Q: The target is an Fe/B12 periplasmic-binding domain-containing protein from Rothia: MQKDLDHAIQTIRDVAPGEDGKKLSMAFLYVRGNAGVFFILGKGSGADDLITSLSGVDAATEKGVEDIVPATSEALAKLNPDLILAMSKGIESTGGIDGFLARPGVGETTAGKNRRVVSMADGQILSFGPNTPAVLLSLAQAVYAPDAVSGDGASS

The starting design is a 74-residue minibinder: SNHHMRFLRTLALANKFLEAVRKNGPGSKKAKKLKKKLKKELKKLPKSQRTAALYMAAETDYDAAVAAQVEAEV

Co-folded model of the target and the binder:
């Protein structure tokens, strides 16, 4: 019952930055279009639990952002995540990755400078529950290694 | 687990519902099916999170009117 979830979580910990490495600071940004729908999903939104399940540090929680707050350039600078999680339809609605990175404040974050944006399809988000282990493993591959979890250069 | 991600799942579902309303109409089979699922998930959320999920999904005045009707039905 809990076995598959525990296995997925342990697998993710094994592929995340090494024993002495610092965890990635992550933020989940919700966006639709280029108008006023642009939010940070903070502590208690569920994005915090997703990020910790990916062995990340939730930048919003670390900076005291609770619930849902506007993603202003000032707020994004305060968060300064290493990696941004977003919904794929959100990224598409801004004109793609380049359009998203051009939004005020995004390009100045570490994630923006390094183009570290991992998007989640609606189907992945809606599959949490019975399929949580498989969804987490799929996301972890996008976060840490698209080609097999640091296999070539890995030093665990 | 399910309850930890319930808000995000509900937000994604609200987006799919509003898209179906815009593309297929509020009376379409797809929109009606998604509306039923959305209402079921909204009932599992605290009231403040129901409002937040619907507000964030509602990009336009038309979206907001549809979302308000759904909230009233829950």
């Amino acid at each position: 019952m809990q076995k598959d979830l525990d296995h997925a979580i342990q697998t993710i910990r094994d592929v995340a930055p090494g024993e002495d490495g610092k965890k990635l600071s992550m933020a989940f940004l919700y966006v639709r279009g280029n108008a006023g729908v642009f939010f940070i999903l903070g502590k208690g939104s569920g994005a915090d639990d997703l990020i910790t399940s990916l062995s990340g540090v939730d930048a919003a929680t670390e900076k005291g952002v609770e619930d849902i707050v506007p993603a202003t350039s000032e707020a994004l600078a305060k968060l300064n995540p290493d990696l941004i999680l977003a919904m794929s339809k959100g990224i598409e609605s801004t004109g793609g990755i380049d359009g998203f990175l051009a939004r005020p404040g995004v390009g100045e974050t570490t994630a923006g400078k390094n183009r570290r944006v991992v998007s989640m399809a609606d189907g992945q988000i809606l599959s949490f529950g019975p399929n949580t282990p498989a969804v987490l493993l799929s996301l972890a591959q996008a976060v840490y290694a698209p080609d097999a979890v640091s296999g070539d250069g890995a030093s665990s | 687990s399910n309850h930890h991600m319930r808000f995000l799942r509900t937000l994604a579902l609200a987006n799919k519902f509003l898209e179906a309303v815009r593309k297929n109409g509020p009376g379409s089979k797809k929109a009606k099916k998604l509306k039923k699922k959305l209402k079921k998930e909204l009932k599992k959320l605290p009231k403040s999170q129901r409002t937040a999920a619907l507000y964030m999904a509602a990009e336009t005045d038309y979206d907001a009117a549809v979302a308000a009707q759904v909230e009233a039905e829950v």

How does it sit on the target?

A: Its first helix supplies most of the interface. Binder F7, L8, R9, L11 and A12 cover a largely hydrophobic target surface that includes F28, Y30, I68, M87, I125 and L126. Binder N15 hydrogen-bonds to target Y30 and R32, and binder E19 forms a salt bridge with target K89. In the preceding loop, H4 and M5 meet target D49 and F128, respectively, while M56 in the third helix rests against target Y30, F39 and I68. All structures and outcomes here are computer predictions, not measurements.

Q: Call the best design so far the template. What does L11->D do to it?

A: This candidate ranks far lower. L11 lies against target Y30 and M87, and with aspartate the binder has no reliable placement. Burying a charge in that hydrophobic patch is probably costly.

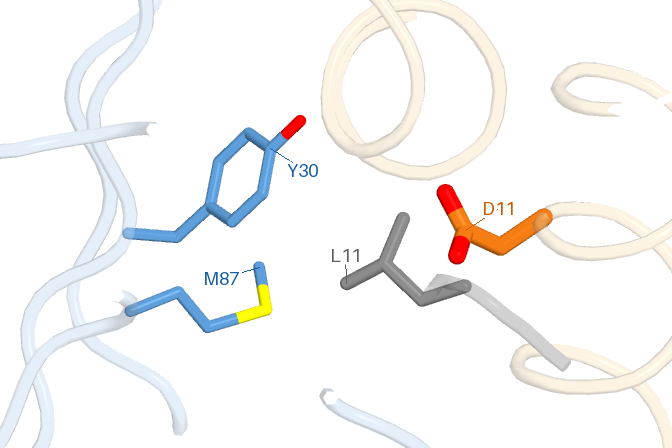
L11->D beside target Y30 and M87, with the old side chain gray, the new one orange and target residues blue. Each close-up shows one of several predicted models, with close polar atoms joined by dashes; a bond that most other predictions lack is treated as absent in the text.

Q: What about H4->Q + L11->V + N15->Y?

A: These are expected to reduce affinity sharply. The original residues engage target D49, Y30, M87 and R32, but the candidate yields no trustworthy complex. Valine may be too short or tyrosine too bulky, though their effects cannot be separated.

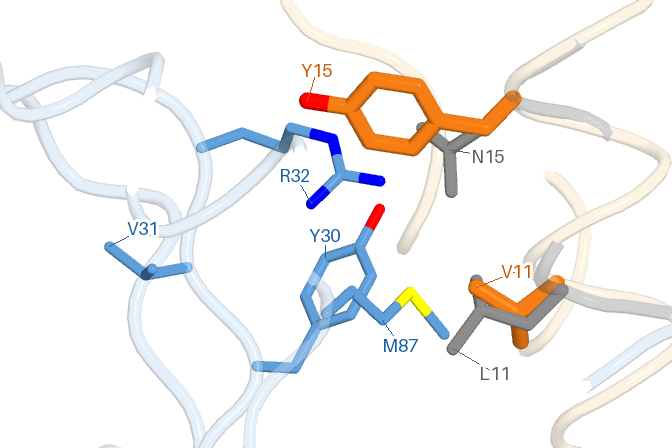
N15->Y and L11->V, overlaid on the template's pose, near target Y30, R32 and M87.

Q: And H4->K + R9->L + N15->W?

A: It ranks lower. Lysine stays against target D49 without histidine's hydrogen bond, and leucine keeps target L126 but loses F128. Tryptophan trades hydrogen bonds to target Y30 and R32 for packing against R32, M87 and K89. The new packing may not repay the lost polar contacts.

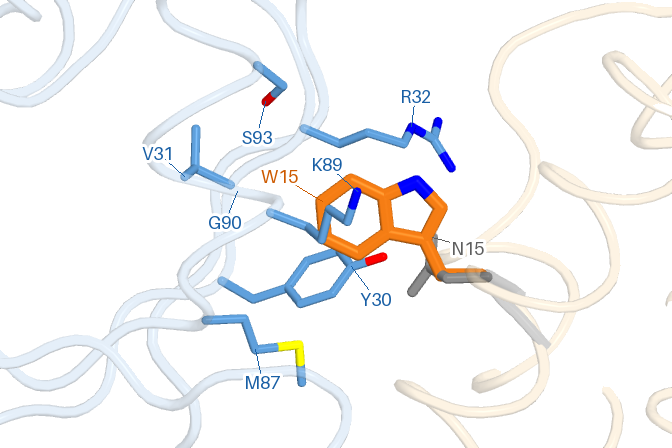
N15->W among target Y30, R32, M87 and K89.

Q: How does H4->N + L8->F + R9->P fare?

A: Predicted affinity falls steeply, and the binder's position becomes uncertain. In the template, L8 fits against target F28, L41, G46 and A47, while R9 meets target L126 and F128. Phenylalanine could crowd its site, and proline could distort the first helix.

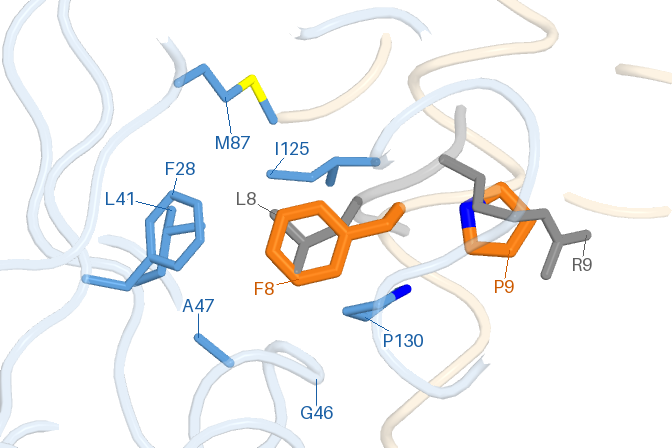
L8->F and R9->P with target F28, L41, G46, A47 and I125.

Q: What happens with M5->F + K16->L + T60->S?

A: This candidate ranks far higher and becomes the template. Phenylalanine keeps methionine's contacts with target L50 and F128 and exchanges G46 for D49. In the first helix, K16 only grazes target D122 and L126, whereas leucine settles against D122. Binder loop position 60 has no persistent contact either way. This comparison alone cannot assign the credit.

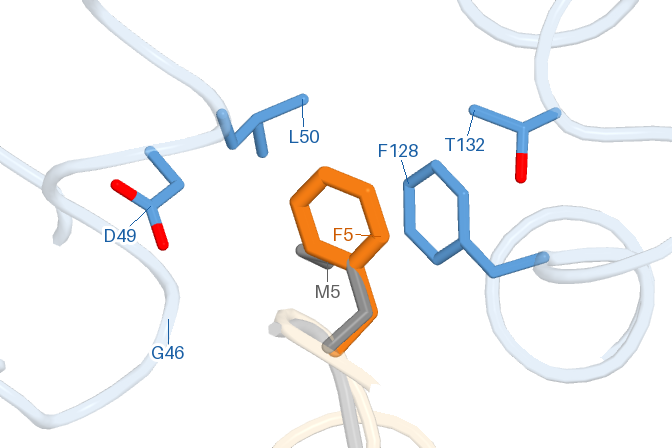
M5->F near target G46, D49, L50 and F128.

Q: From there, what does F5->L + N15->M + E19->F give?

A: A much lower rank, with no dependable bound arrangement. Besides shrinking binder position 5, it removes the side chains that hydrogen-bond to target Y30 and R32 and pair with K89. Hydrophobic replacements plausibly suit those polar partners poorly.

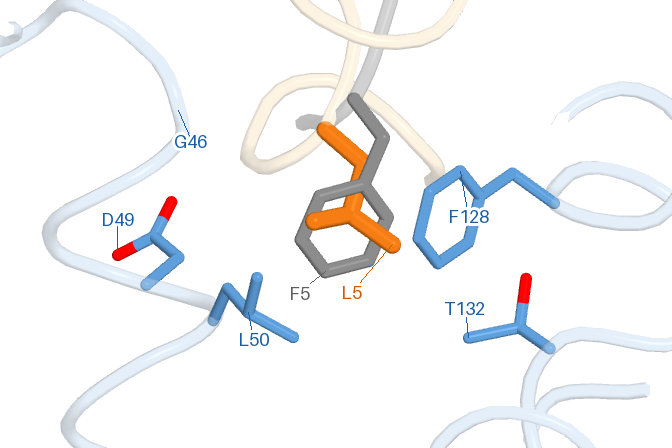
F5->L beside target D49, L50 and F128.

Q: And the reversion F5->M alone?

A: The rank is essentially unchanged, so F5 stays. Methionine touches target G46 and F128 in place of D49, L50 and F128. Among other shifts, binder N15 swaps its hydrogen bond with target R32 for one with D122. The earlier gain therefore seems to come from K16->L, T60->S or both.

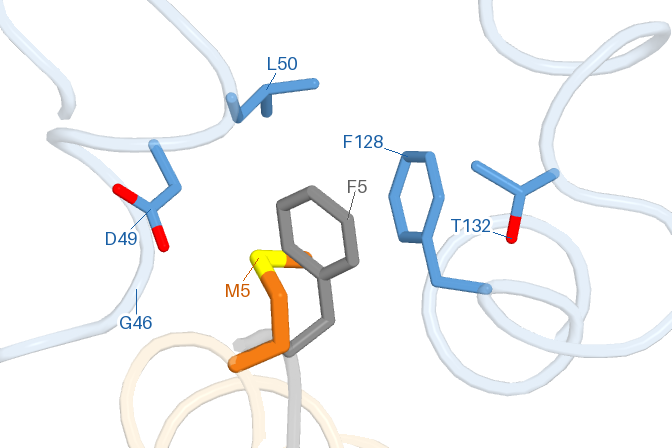
F5->M beside target G46, D49, L50 and F128.

Q: What does M56->D do?

A: It is expected to reduce affinity greatly. Methionine nestles against target Y30, F39 and I68, with a backbone hydrogen bond to Y30, while the aspartate candidate cannot be placed with confidence. A short, charged side chain is probably a poor match for these aromatic and aliphatic neighbors.

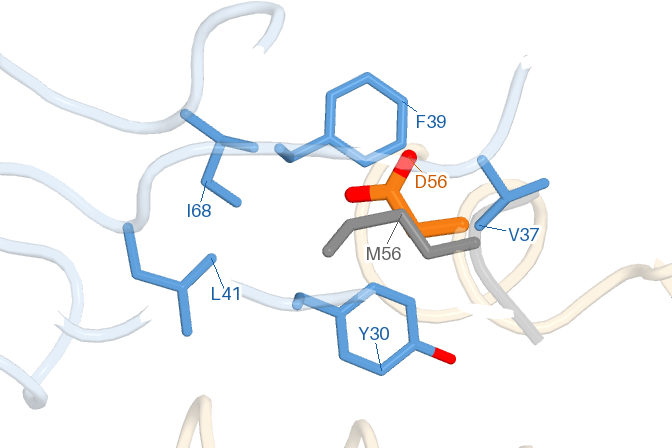
M56->D with target Y30, F39 and I68.

Q: How about A12->L?

A: It ranks far below the template. Alanine sits against target D122, I125 and L126. Leucine meets M87 and I125 instead, and binder L11 loses its own contact with target M87. The larger side chain appears to intrude on its neighbor's space.

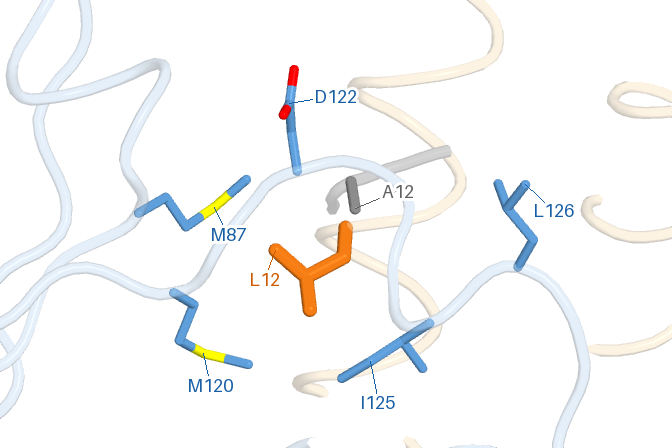
A12->L among target M87, D122, I125 and L126.

Q: And F7->L?

A: The two rank about equally, and F7 is kept. Both side chains lie against target S45 and I68, suggesting that this contact does not require an aromatic ring.

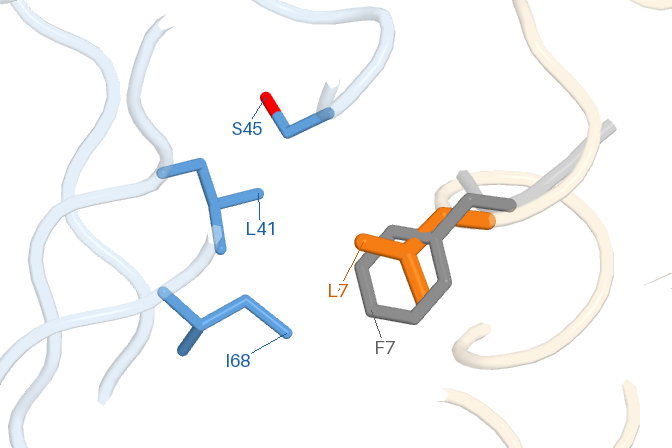
F7->L next to target L41, S45 and I68.

Q: What comes of L16->Q?

A: This substitution is expected to enhance affinity, and it joins the template. Leucine presses on target D122, whereas glutamine only brushes D122 and L126. Elsewhere, binder F5 gains target T132 and binder L13 loses target L126. A neutral polar residue may be more comfortable beside the aspartate, but the contacts do not clearly explain the gain.

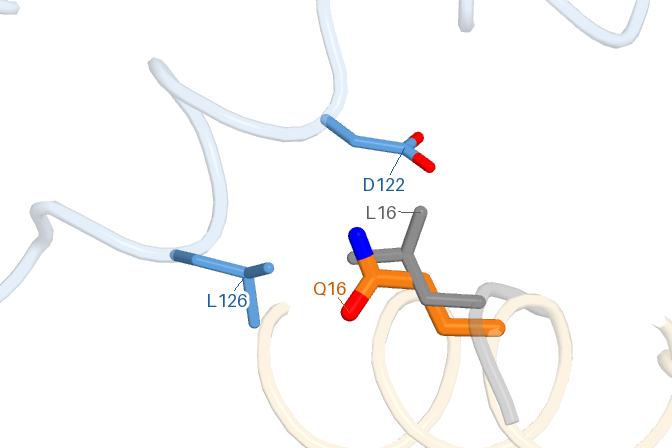
L16->Q beside target D122 and L126.

Q: What about Q16->Y at the same position?

A: Tyrosine ranks lower, so glutamine remains. Where glutamine makes only glancing contact, the ring lies against target D122 and L126 and its hydroxyl bonds to the backbone of target G123. Binder N2 also gains a hydrogen bond to the backbone of target G129. These additions leave the drop unexplained: more contact need not mean a better prediction.

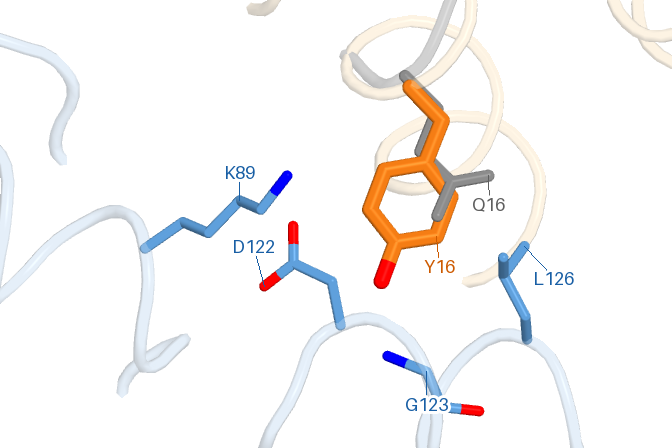
Q16->Y near target D122, G123 and L126.

Q: How does H4->R + R9->L + E19->Q compare?

A: Predicted affinity holds about level, and the template stays. Arginine touches target D49 without the hydrogen bond, leucine preserves packing against target L126 and F128, and glutamine replaces the salt bridge to target K89 with a hydrogen bond. Each position keeps its partners, which may explain the tolerance.

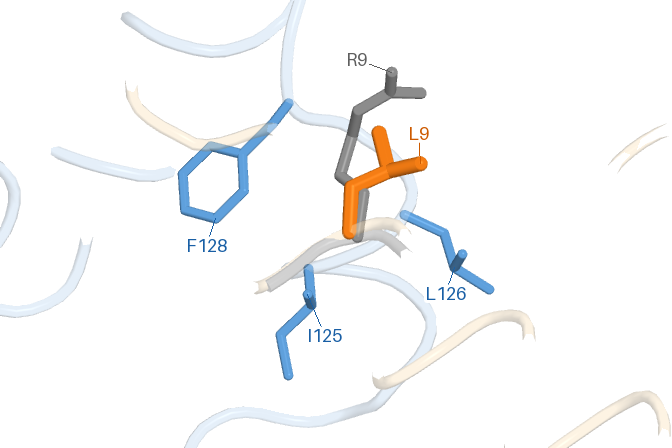
R9->L with target I125, L126 and F128.

Q: And A12->L + N15->T + A58->P?

A: The candidate ranks much lower. Leucine adds target D122 to alanine's I125 and L126 contacts, while threonine loses asparagine's hydrogen bond to target Y30. Binder loop position 58 skims target V37 either way. Binder F5, F7 and L11 lose target D49, S45 and M87, respectively. That last loss also accompanies A12->L alone, so crowding is again a plausible contributor.

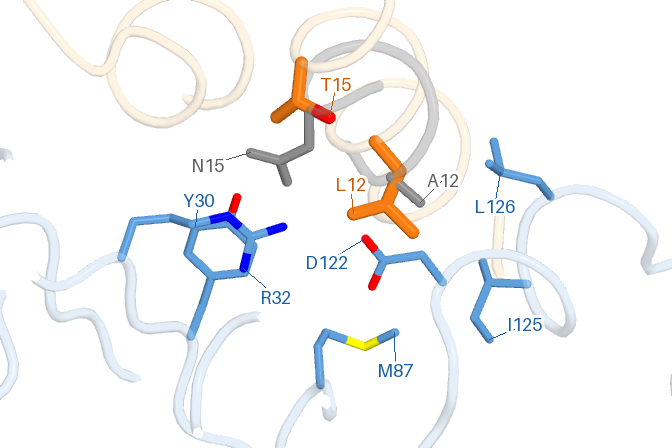
A12->L and N15->T among target Y30, M87, D122, I125 and L126.

Q: What does F5->Y + R9->E + Q49->Y do?

A: A large loss of affinity is expected, and no convincing complex emerges. In the template, F5 and R9 both contact target F128, and Q49 in the third helix hydrogen-bonds to the backbone of target G44. Added polarity around F128 or loss of that bond could matter, but no substitution is isolated.

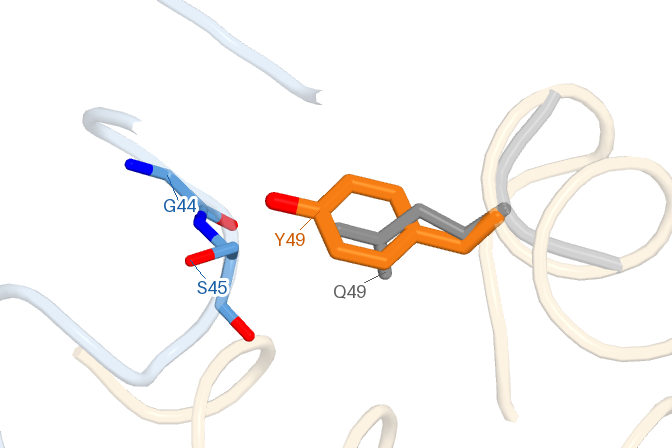
Q49->Y, overlaid on the template's pose, beside target G44 and S45.

Q: And M56->A?

A: It ranks lower. Of methionine's target partners Y30, F39 and I68, alanine retains only F39, and binder E59 loses its salt bridge to target R32. New contacts from binder L8 to target G46 and binder Q16 to target D122 apparently do not compensate. Together with M56->D, this suggests the site needs both reach and hydrophobicity.

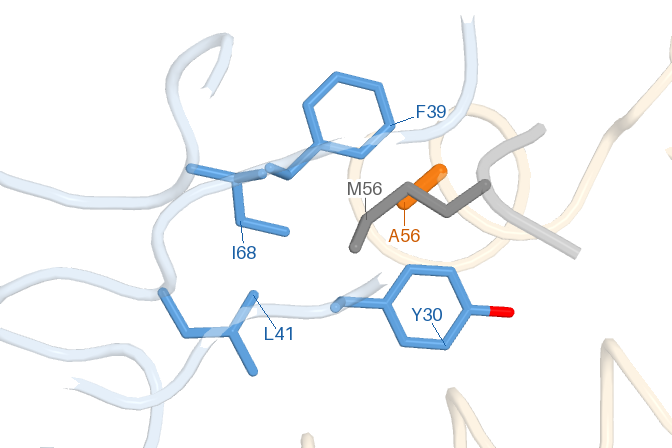
M56->A with target Y30, F39 and I68.

Q: Which design ranks highest overall?

A: The template carrying M5->F + K16->Q + T60->S, which ranks far above the start and has a confidently predicted interface: SNHHFRFLRTLALANQFLEAVRKNGPGSKKAKKLKKKLKKELKKLPKSQRTAALYMAAESDYDAAVAAQVEAEV

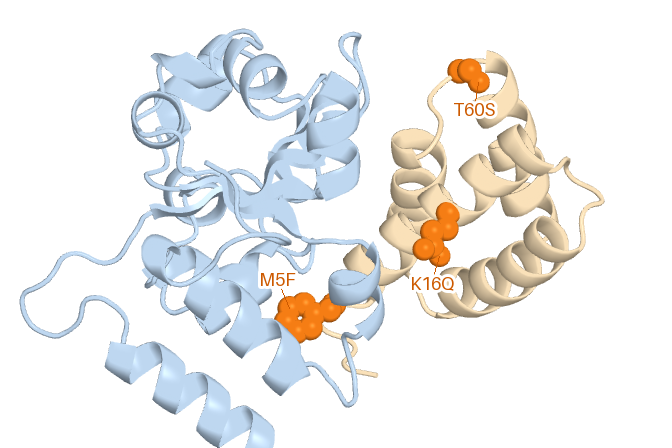
The final complex, with the target pale blue, the binder pale orange and side chains that differ from the start as orange spheres.

Q: So what does this target want from a binder?

A: The predictions favor a closely fitted hydrophobic center: binder L11 against target Y30 and M87, a small A12 against target I125 and L126, and a long, nonpolar M56 against target Y30, F39 and I68. There is more freedom at binder position 5, which accepts phenylalanine or methionine, and position 7, which accepts phenylalanine or leucine.

Around that center, they favor glutamine over leucine or tyrosine at binder position 16. They also lean toward keeping binder N15 for target Y30 and a polar partner at position 19 for target K89, although that evidence comes only from combined substitutions. The clearest things to avoid in the binder are aspartate at 11 or 56, leucine's bulk at 12, and trimming 56 to alanine.